Client: My target is a C2 domain-containing protein from the IRL clade, possibly just one domain of it. The site is a face of strands and neighbouring loops, and my binder is a nanobody.

Target sequence: MTRNGELKISLITARGFHNNDFIKDVNPYVIVKYTWAQTKVSRVSYAPTVYGTDPWWNDIFYFDTTNNCINVLQMKLYENATHKLIGIADIPLDSVFFVDSVPETDYQIFNDHGVYVGDIYVALAFTPHQED

Starting nanobody: QVKLQQSGGGLVQPGGSLRLSCAASESLFDFKRVGWYRQAPGNQRELVATIAGSDGTSYADSVKGRFTISRDNAKNTVYLQMNNLEPGDTAVYYCNLLDVWGDDEPEEYWGQGTQVTVSS

The predicted pose of the binder on its target:
Amino acid sequence: MTRNGELKISLITARGFHNNDFIKDVNPYVIVKYTWAQTKVSRVSYAPTVYGTDPWWNDIFYFDTTNNCINVLQMKLYENATHKLIGIADIPLDSVFFVDSVPETDYQIFNDHGVYVGDIYVALAFTPHQED
Amino acid sequence: QVKLQQSGGGLVQPGGSLRLSCAASESLFDFKRVGWYRQAPGNQRELVATIAGSDGTSYADSVKGRFTISRDNAKNTVYLQMNNLEPGDTAVYYCNLLDVWGDDEPEEYWGQGTQVTVSS
Repeated sequence: MTRNGELKISLITARGFHNNDFIKDVNPYVIVKYTWAQTKVSRVSYAPTVYGTDPWWNDIFYFDTTNNCINVLQMKLYENATHKLIGIADIPLDSVFFVDSVPETDYQIFNDHGVYVGDIYVALAFTPHQED
Repeated sequence: QVKLQQSGGGLVQPGGSLRLSCAASESLFDFKRVGWYRQAPGNQRELVATIAGSDGTSYADSVKGRFTISRDNAKNTVYLQMNNLEPGDTAVYYCNLLDVWGDDEPEEYWGQGTQVTVSS
């Protein structure tokens, strides 16, 4: 079940793209949606420096969960140059509402045809609102 | 429709500094990202720096440590502080806004462009 408080989302990296010809040479950004009114955009991913093509963000988002029933966070990945959708990952929030912290975990990314295209790595933390 | 008004360019000596400004006609909420691109003659437009609603920033490798992007939400304005300028920084600089609100596709808006010339 949902709880009232502050949800902290750590968007770290995505992996699995470097073996995929249709995603080559992209610097994706992520649109993070909690509710229609709480939608945020990440920085453009950093280019890998030497041996990889995996995008890195190390970006943090805060959402207020007060009076919301939402228990899934949506992350949409887009190519920066074209703004075309790469894929979508759904991040379940039930665990973080229960235990207050979920360490870096991989979540599957699916494109708009339901095809698996990679994994996004996200950590979650939750701080309940104090009753005053 | 969002409008972007740029200012702050000009001619500067190598090693000098300039600050570019981009004023938006609307508030810069978390669902908007603002950035700077540049285009030198004969080259394609390239990303220079971005600042997201999360205050997350990204920089092109060629400007890291020399350029700083920042935001003033009260003035709906984004700044690019450019220090230790080099002749290779000579280009037209464009402000870019990405609007991601709702379930629609991202919408992109551009400023008019500002010339920056680094010459002795």

Consultant: The site mixes nonpolar and aromatic residues, such as Tyr29, Ile31, Val41, Val44 and Tyr78, with polar ones, such as Lys40, Arg43 and His83. Numbering runs sequentially along each chain, without an antibody scheme. Every structure and outcome here is a computed prediction, unverified by measurement.

Client: Mutations are always in the nanobody, and each mutant is built on the best design so far, the incumbent. Take Asp30 to Val, Thr57 to Ser, Ser58 to Val and Leu98 to Phe. Asp30 forms a salt bridge with target Lys40, Thr57 and Ser58 hydrogen-bond along the target's Arg43 to Tyr46 stretch, and Leu98 rests against its Tyr29 and His83. Does association become less stable?

Consultant: Yes, it is predicted to be far less stable, with no reliable pose. Valine can replace neither the charge nor the hydroxyl, which may contribute, though no mutation is isolated.

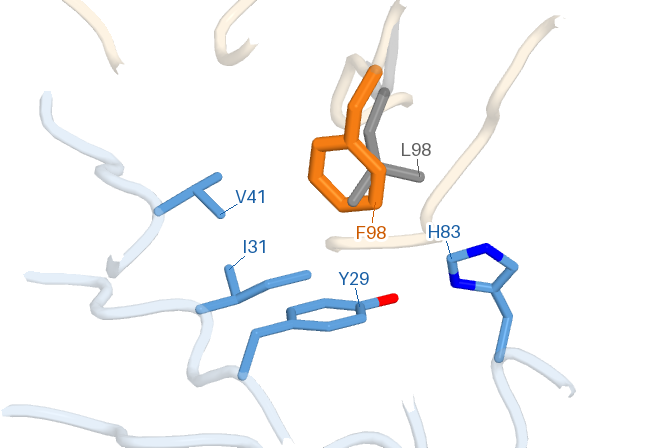
Leu98 to Phe near target Tyr29, Ile31, Val41 and His83, with the old side chain gray, the new one orange and target residues blue. In every panel, a dashed line is a polar contact in that particular model; the text counts only contacts that most of the models share.

Client: What about Arg33 to Gly, Thr57 to Val, Tyr59 to Asp and Glu108 to Arg? Arg33 touches target Val44 and Asn80, Thr57 bonds through backbone, Tyr59 has no lasting partner, and Glu108 hydrogen-bonds to target His83. Is this a stronger binder?

Consultant: No, it is predicted to be much weaker, and its placement is uncertain. Removing one interface side chain while reversing another's charge could undo separate attachments.

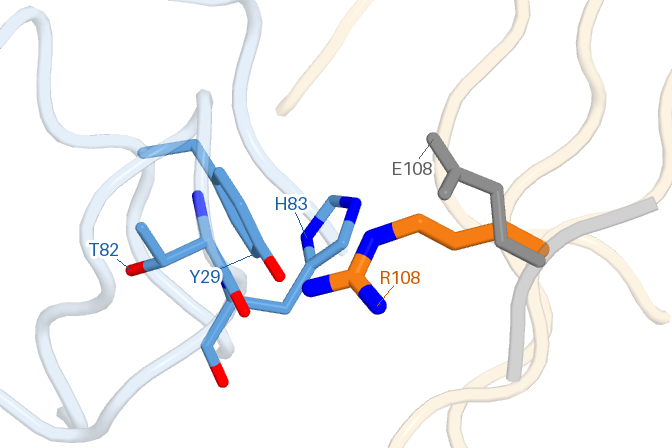
Glu108 to Arg, overlaid on the incumbent's pose, near target Tyr29, Thr82 and His83.

Client: Suppose we make Asp30 to Pro, Thr50 to Asn, Leu98 to Tyr and Pro106 to Tyr. The old residues meet target Lys40, Val44, Tyr29 with His83, and Tyr78, respectively. Do we lose affinity?

Consultant: Yes, predicted affinity falls. Asn50 hydrogen-bonds to the backbone of target Val44, Tyr98 bonds to target Tyr29, and Tyr106 lies against target His83. But Pro30 gives up the salt bridge, and the new contacts apparently fail to offset the losses.

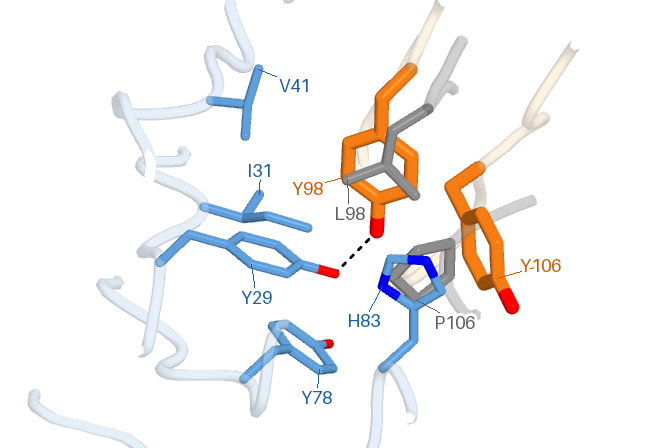
Leu98 to Tyr and Pro106 to Tyr near target Tyr29, Tyr78 and His83.

Client: Consider Arg33 to Leu, Ala52 to Phe, Ser54 to Ala and Pro106 to Arg. On the target, Arg33 meets Val44 and Asn80, Ala52 meets Ser42, Ser54 meets Asp59 and Phe61, and Pro106 meets Tyr78. Is this worse at binding than the incumbent?

Consultant: Yes, far worse in the prediction, with no trustworthy pose. A phenyl ring may not fit where alanine sits, though the other mutations could equally matter.

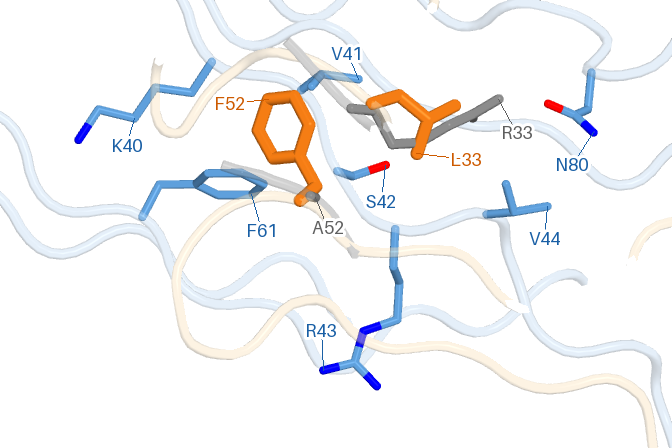
Arg33 to Leu and Ala52 to Phe, overlaid on the incumbent's pose, near target Ser42, Arg43, Val44 and Asn80.

Client: Glu105, in CDR3, only grazes target Tyr78 and His83. Is Glu105 to Pro beneficial, detrimental or neutral?

Consultant: Neutral, as predicted. Proline finds no steady partner, and binder Ser54 slips off target Phe61. The glutamate probably contributes little in this design. The incumbent stays.

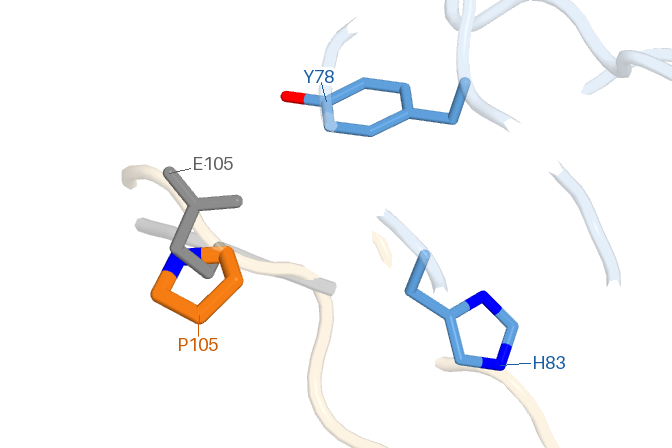
Glu105 to Pro near target Tyr78 and His83.

Client: Take Arg33 to Phe, Thr50 to Val, Leu98 to Phe and Trp101 to Leu. Arg33 and Thr50 share target Val44, Leu98 touches target Tyr29 and His83, and Trp101 leans on target Trp36. Is the complex destabilized?

Consultant: Yes, greatly, according to the prediction, and no clear pose emerges. The new rings at 33 and 98 may crowd the same patch around target Tyr29.

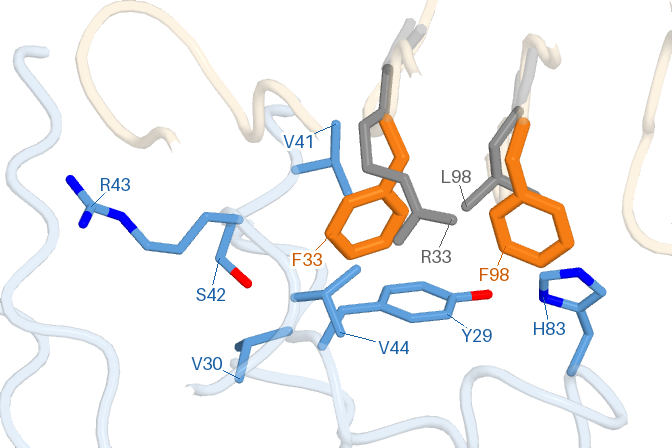
Arg33 to Phe and Leu98 to Phe, overlaid on the incumbent's pose, near target Tyr29, Val44 and His83.

Client: How about Arg33 to Ile, Ala52 to Lys, Ser54 to Asp and Asp103 to Ser? Their current target partners are, in order, Val44 with Asn80, Ser42, Asp59 with Phe61, and Lys33 through a salt bridge. Is binding stronger?

Consultant: No, it is expected to be far weaker, without a dependable pose. Asp54 could repel target Asp59, and Lys52 could repel target Arg43, but neither idea is tested alone.

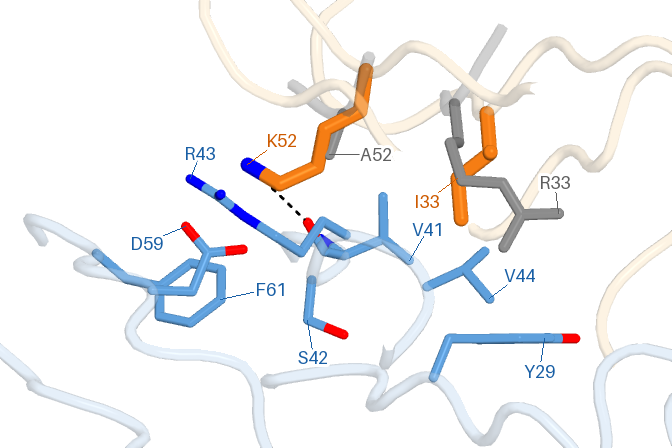
Arg33 to Ile and Ala52 to Lys near target Ser42, Arg43, Val44 and Asp59.

Client: Say we make Gly56 to Leu, Ser58 to Gly, Tyr59 to Asn and Leu98 to Arg. Gly56 skims target Arg43 and Asp59, Ser58 bonds to target Val44's backbone, Tyr59 has no regular contact, and Leu98 meets target Tyr29 and His83. Does affinity drop?

Consultant: Yes, computed affinity drops sharply, and the pose is unresolved. Moving a glycine may reshape CDR2, while arginine puts a charge into a packing position.

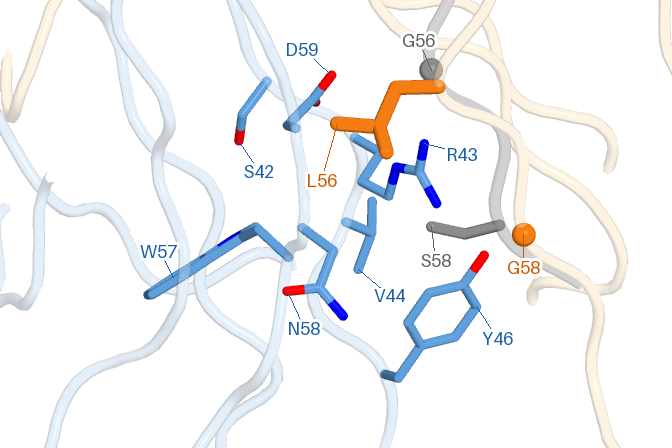
Gly56 to Leu and Ser58 to Gly, overlaid on the incumbent's pose, near target Arg43, Val44 and Asp59.

Client: Now Ser54 to Ala, Thr57 to Ser, Val100 to Ala and Asp103 to Lys. On the target, Ser54 bonds to Asp59, Thr57 to Arg43 and Tyr46, Val100 covers Ile31 and Val41, and Asp103 pairs with Lys33. Is this mutant worse than the incumbent?

Consultant: Yes, predicted binding is far worse. Ala54 and Lys103 lose their partners. Ser57 keeps only target Arg43, Ala100 only target Ile31, and binder Ser58's hydrogen bond goes. Thinner packing and lost polar pairings probably add up.

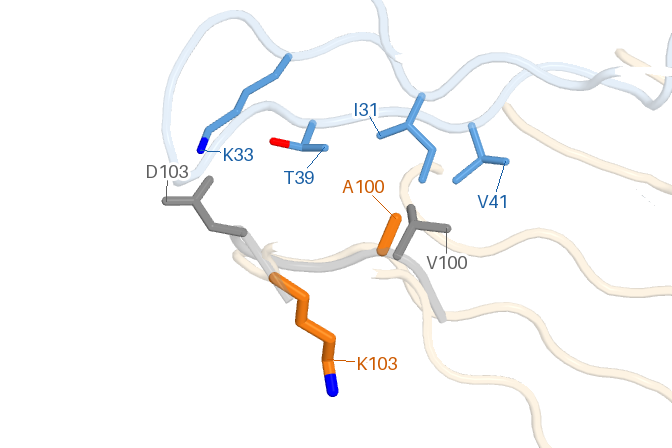
Val100 to Ala and Asp103 to Lys near target Ile31, Lys33 and Val41.

Client: Label this set: Arg33 to Tyr, Ala52 to Asp, Ser58 to Trp and Pro106 to Val. The originals contact target Val44 with Asn80, Ser42, Val44, and Tyr78, respectively.

Consultant: Strongly detrimental in the prediction, with no credible pose. Tryptophan lacks serine's hydroxyl and may be too large beside target Val44, though blame could be shared.

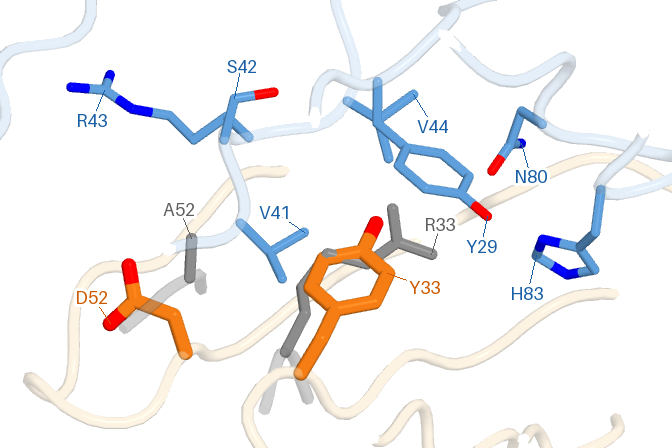
Arg33 to Tyr and Ala52 to Asp near target Tyr29, Ser42, Arg43 and Val44.

Client: Arg33, in CDR1, lies against target Val44 and hydrogen-bonds to target Asn80. Does Arg33 to Met make association less stable?

Consultant: No, predicted association becomes more stable, and this is the new incumbent. Met33 nestles against target Tyr29, Arg43 and Val44, although the Asn80 bond goes, as does binder Thr57's bond to target Tyr46. A flexible, unbranched chain probably fills this spot without placing a positive charge beside Arg43. Earlier hydrophobic replacements came with other mutations, so they cannot be judged individually.

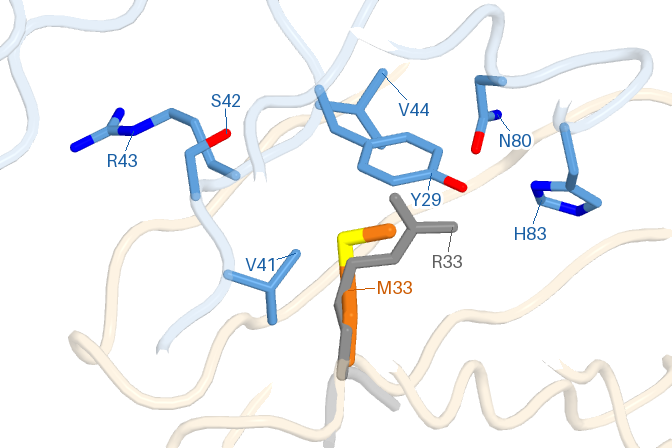
Arg33 to Met near target Tyr29, Arg43, Val44 and Asn80.

Client: Keeping Met33, add Ala52 to Thr, Thr57 to Ile, Leu98 to Val and Asp104 to Gly. Ala52 touches target Ser42, Thr57 has a backbone bond with target Arg43, Leu98 meets target Tyr29 and His83, and Asp104 has no steady partner. Is this a stronger binder?

Consultant: Yes, it is predicted to be stronger, and all four carry forward. Thr52 reaches target Val41, Ile57 keeps the backbone bond, Val98 retains only target His83, and Gly104 brushes target Tyr78. Met33 loses target Arg43. These contacts don't clearly explain the gain.

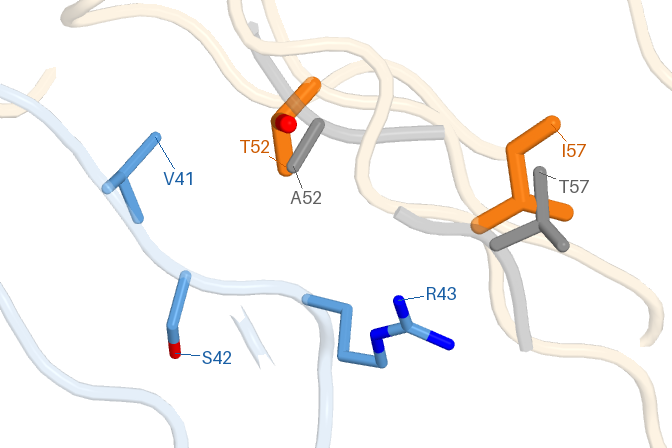
Ala52 to Thr and Thr57 to Ile near target Val41, Ser42 and Arg43.

Client: Try Asp30 to Leu, Phe31 to Tyr, Val100 to Ile and Pro106 to Glu. Asp30 holds target Lys40 and Val41's backbone, Phe31 grazes target Thr39 and Val41, Val100 covers target Ile31 and Val41, and Pro106 sits on target Tyr78. Do we lose affinity?

Consultant: Yes, modelled affinity falls steeply, and the nanobody sits differently. Ile100 lies on target Thr39 and Val41, while the other new residues find no stable partners. Losing the salt bridge and proline packing together may release the original pose.

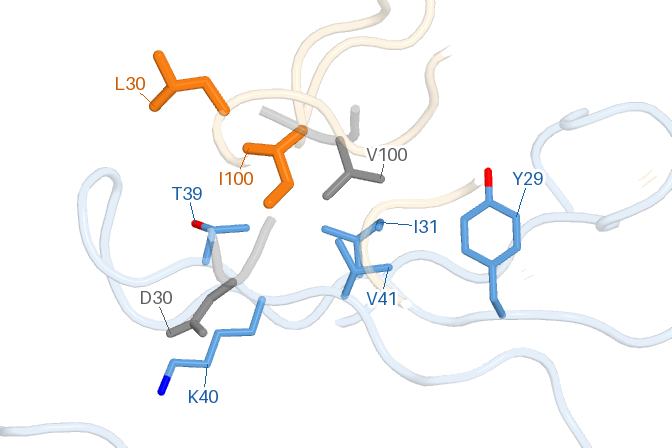
Val100 to Ile and Asp30 to Leu near target Ile31, Thr39, Lys40 and Val41.

Client: Consider Phe31 to Asn, Ile57 back to Thr, Ser58 to Thr and Trp101 to Arg. Phe31 skims target Thr39 and Val41, Ile57 and Ser58 bond to target Arg43 and Val44, and Trp101 rests on target Trp36 and Ala37. Is this worse than the incumbent?

Consultant: No, it is predicted to bind better and takes over. Thr58 keeps the hydrogen bond and adds packing on target Val44, plausibly through its methyl group. Thr57 keeps its backbone bond, while Asn31 and Arg101 make only glancing contact. Binder Gly104 now bonds to target Tyr78, and Glu105 pairs with target Lys76, although positions 52, 54 and 98 lose some packing. CDR3 may settle better, but no single mutation earns the credit.

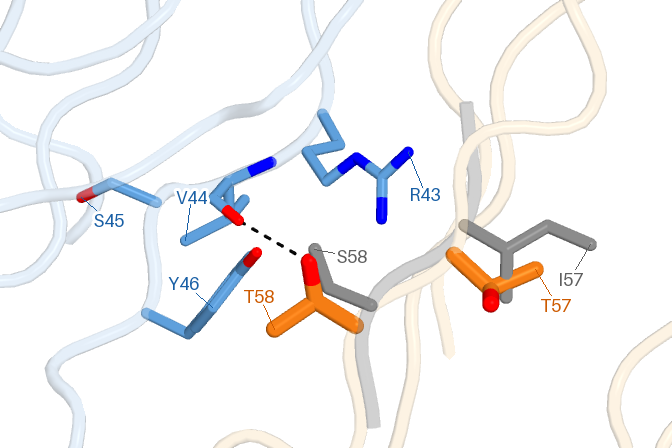
Ser58 to Thr and Ile57 to Thr near target Arg43, Val44 and Tyr46.

Client: Thr57 has that backbone bond with target Arg43. Which label fits Thr57 to Tyr?

Consultant: Neutral, by the prediction, so threonine stays. Tyrosine keeps the same bond, which suggests the main chain does the work here.

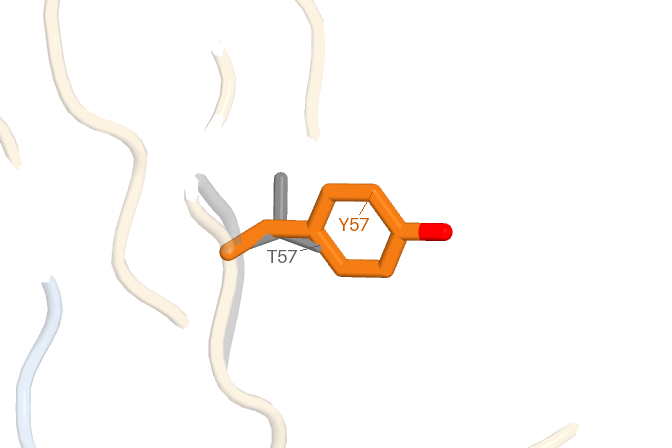
Thr57 to Tyr, with no target residue close enough to be drawn.

Client: Glu108 lies against target His83 and hydrogen-bonds to it. Does Glu108 to Gly make association less stable?

Consultant: Yes, far less stable in the prediction. Glycine scarcely reaches His83. Binder Val98 regains contact there, but Gly102 and Gly104 lose their backbone bonds to target Lys33 and Tyr78. The glutamate probably anchors CDR3 as a whole, so it stays.

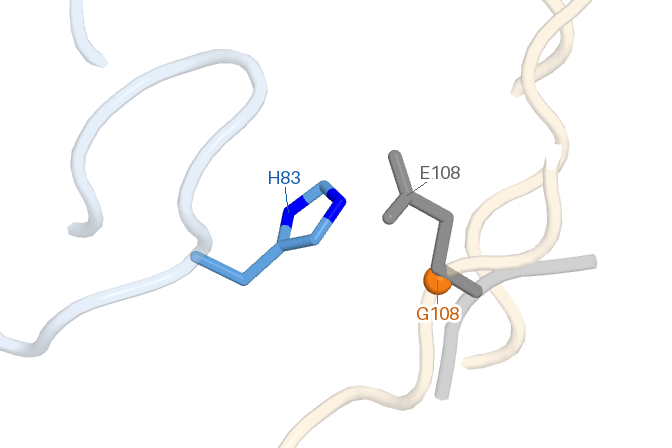
Glu108 to Gly near target His83.

Client: Which design comes out best, and what does this target want?

Consultant: The best carries Phe31 to Asn, Arg33 to Met, Ala52 to Thr, Ser58 to Thr, Leu98 to Val, Trp101 to Arg and Asp104 to Gly. It is predicted to bind far better than the start, with a confidently modelled interface.

Final nanobody: QVKLQQSGGGLVQPGGSLRLSCAASESLFDNKMVGWYRQAPGNQRELVATITGSDGTTYADSVKGRFTISRDNAKNTVYLQMNNLEPGDTAVYYCNLVDVRGDGEPEEYWGQGTQVTVSS

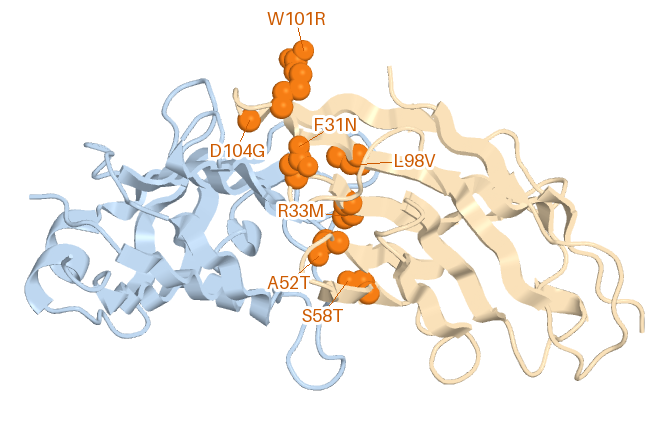
The whole final complex, with the target pale blue, the binder pale orange and side chains that differ from the start as orange spheres.

Consultant: The predictions most clearly favor flexible, nonpolar methionine at binder position 33, against target Tyr29, Arg43 and Val44, and glutamate at 108, holding target His83. Single mutations support both.

Less directly, they favor acids at 30 and 105 for target Lys40 and Lys76, a small hydroxyl-bearing residue at 58 for target Val44, and compact Val100 and Pro106 across target Ile31, Val41 and Tyr78. Binder Tyr37 bonds to target Asn80, Thr50 and Thr52 pack on target Val44 and Arg43, and Asp103 rests on target Trp36. Glycines 102 and 104 supply backbone bonds, as does position 57, which tolerates different side chains.

The predictions argue against stripping the side chain from 108. They also caution against removing the acid at 30, or putting rings or charges at 52 and 98 and rings at 33, though those changes appear only in combinations.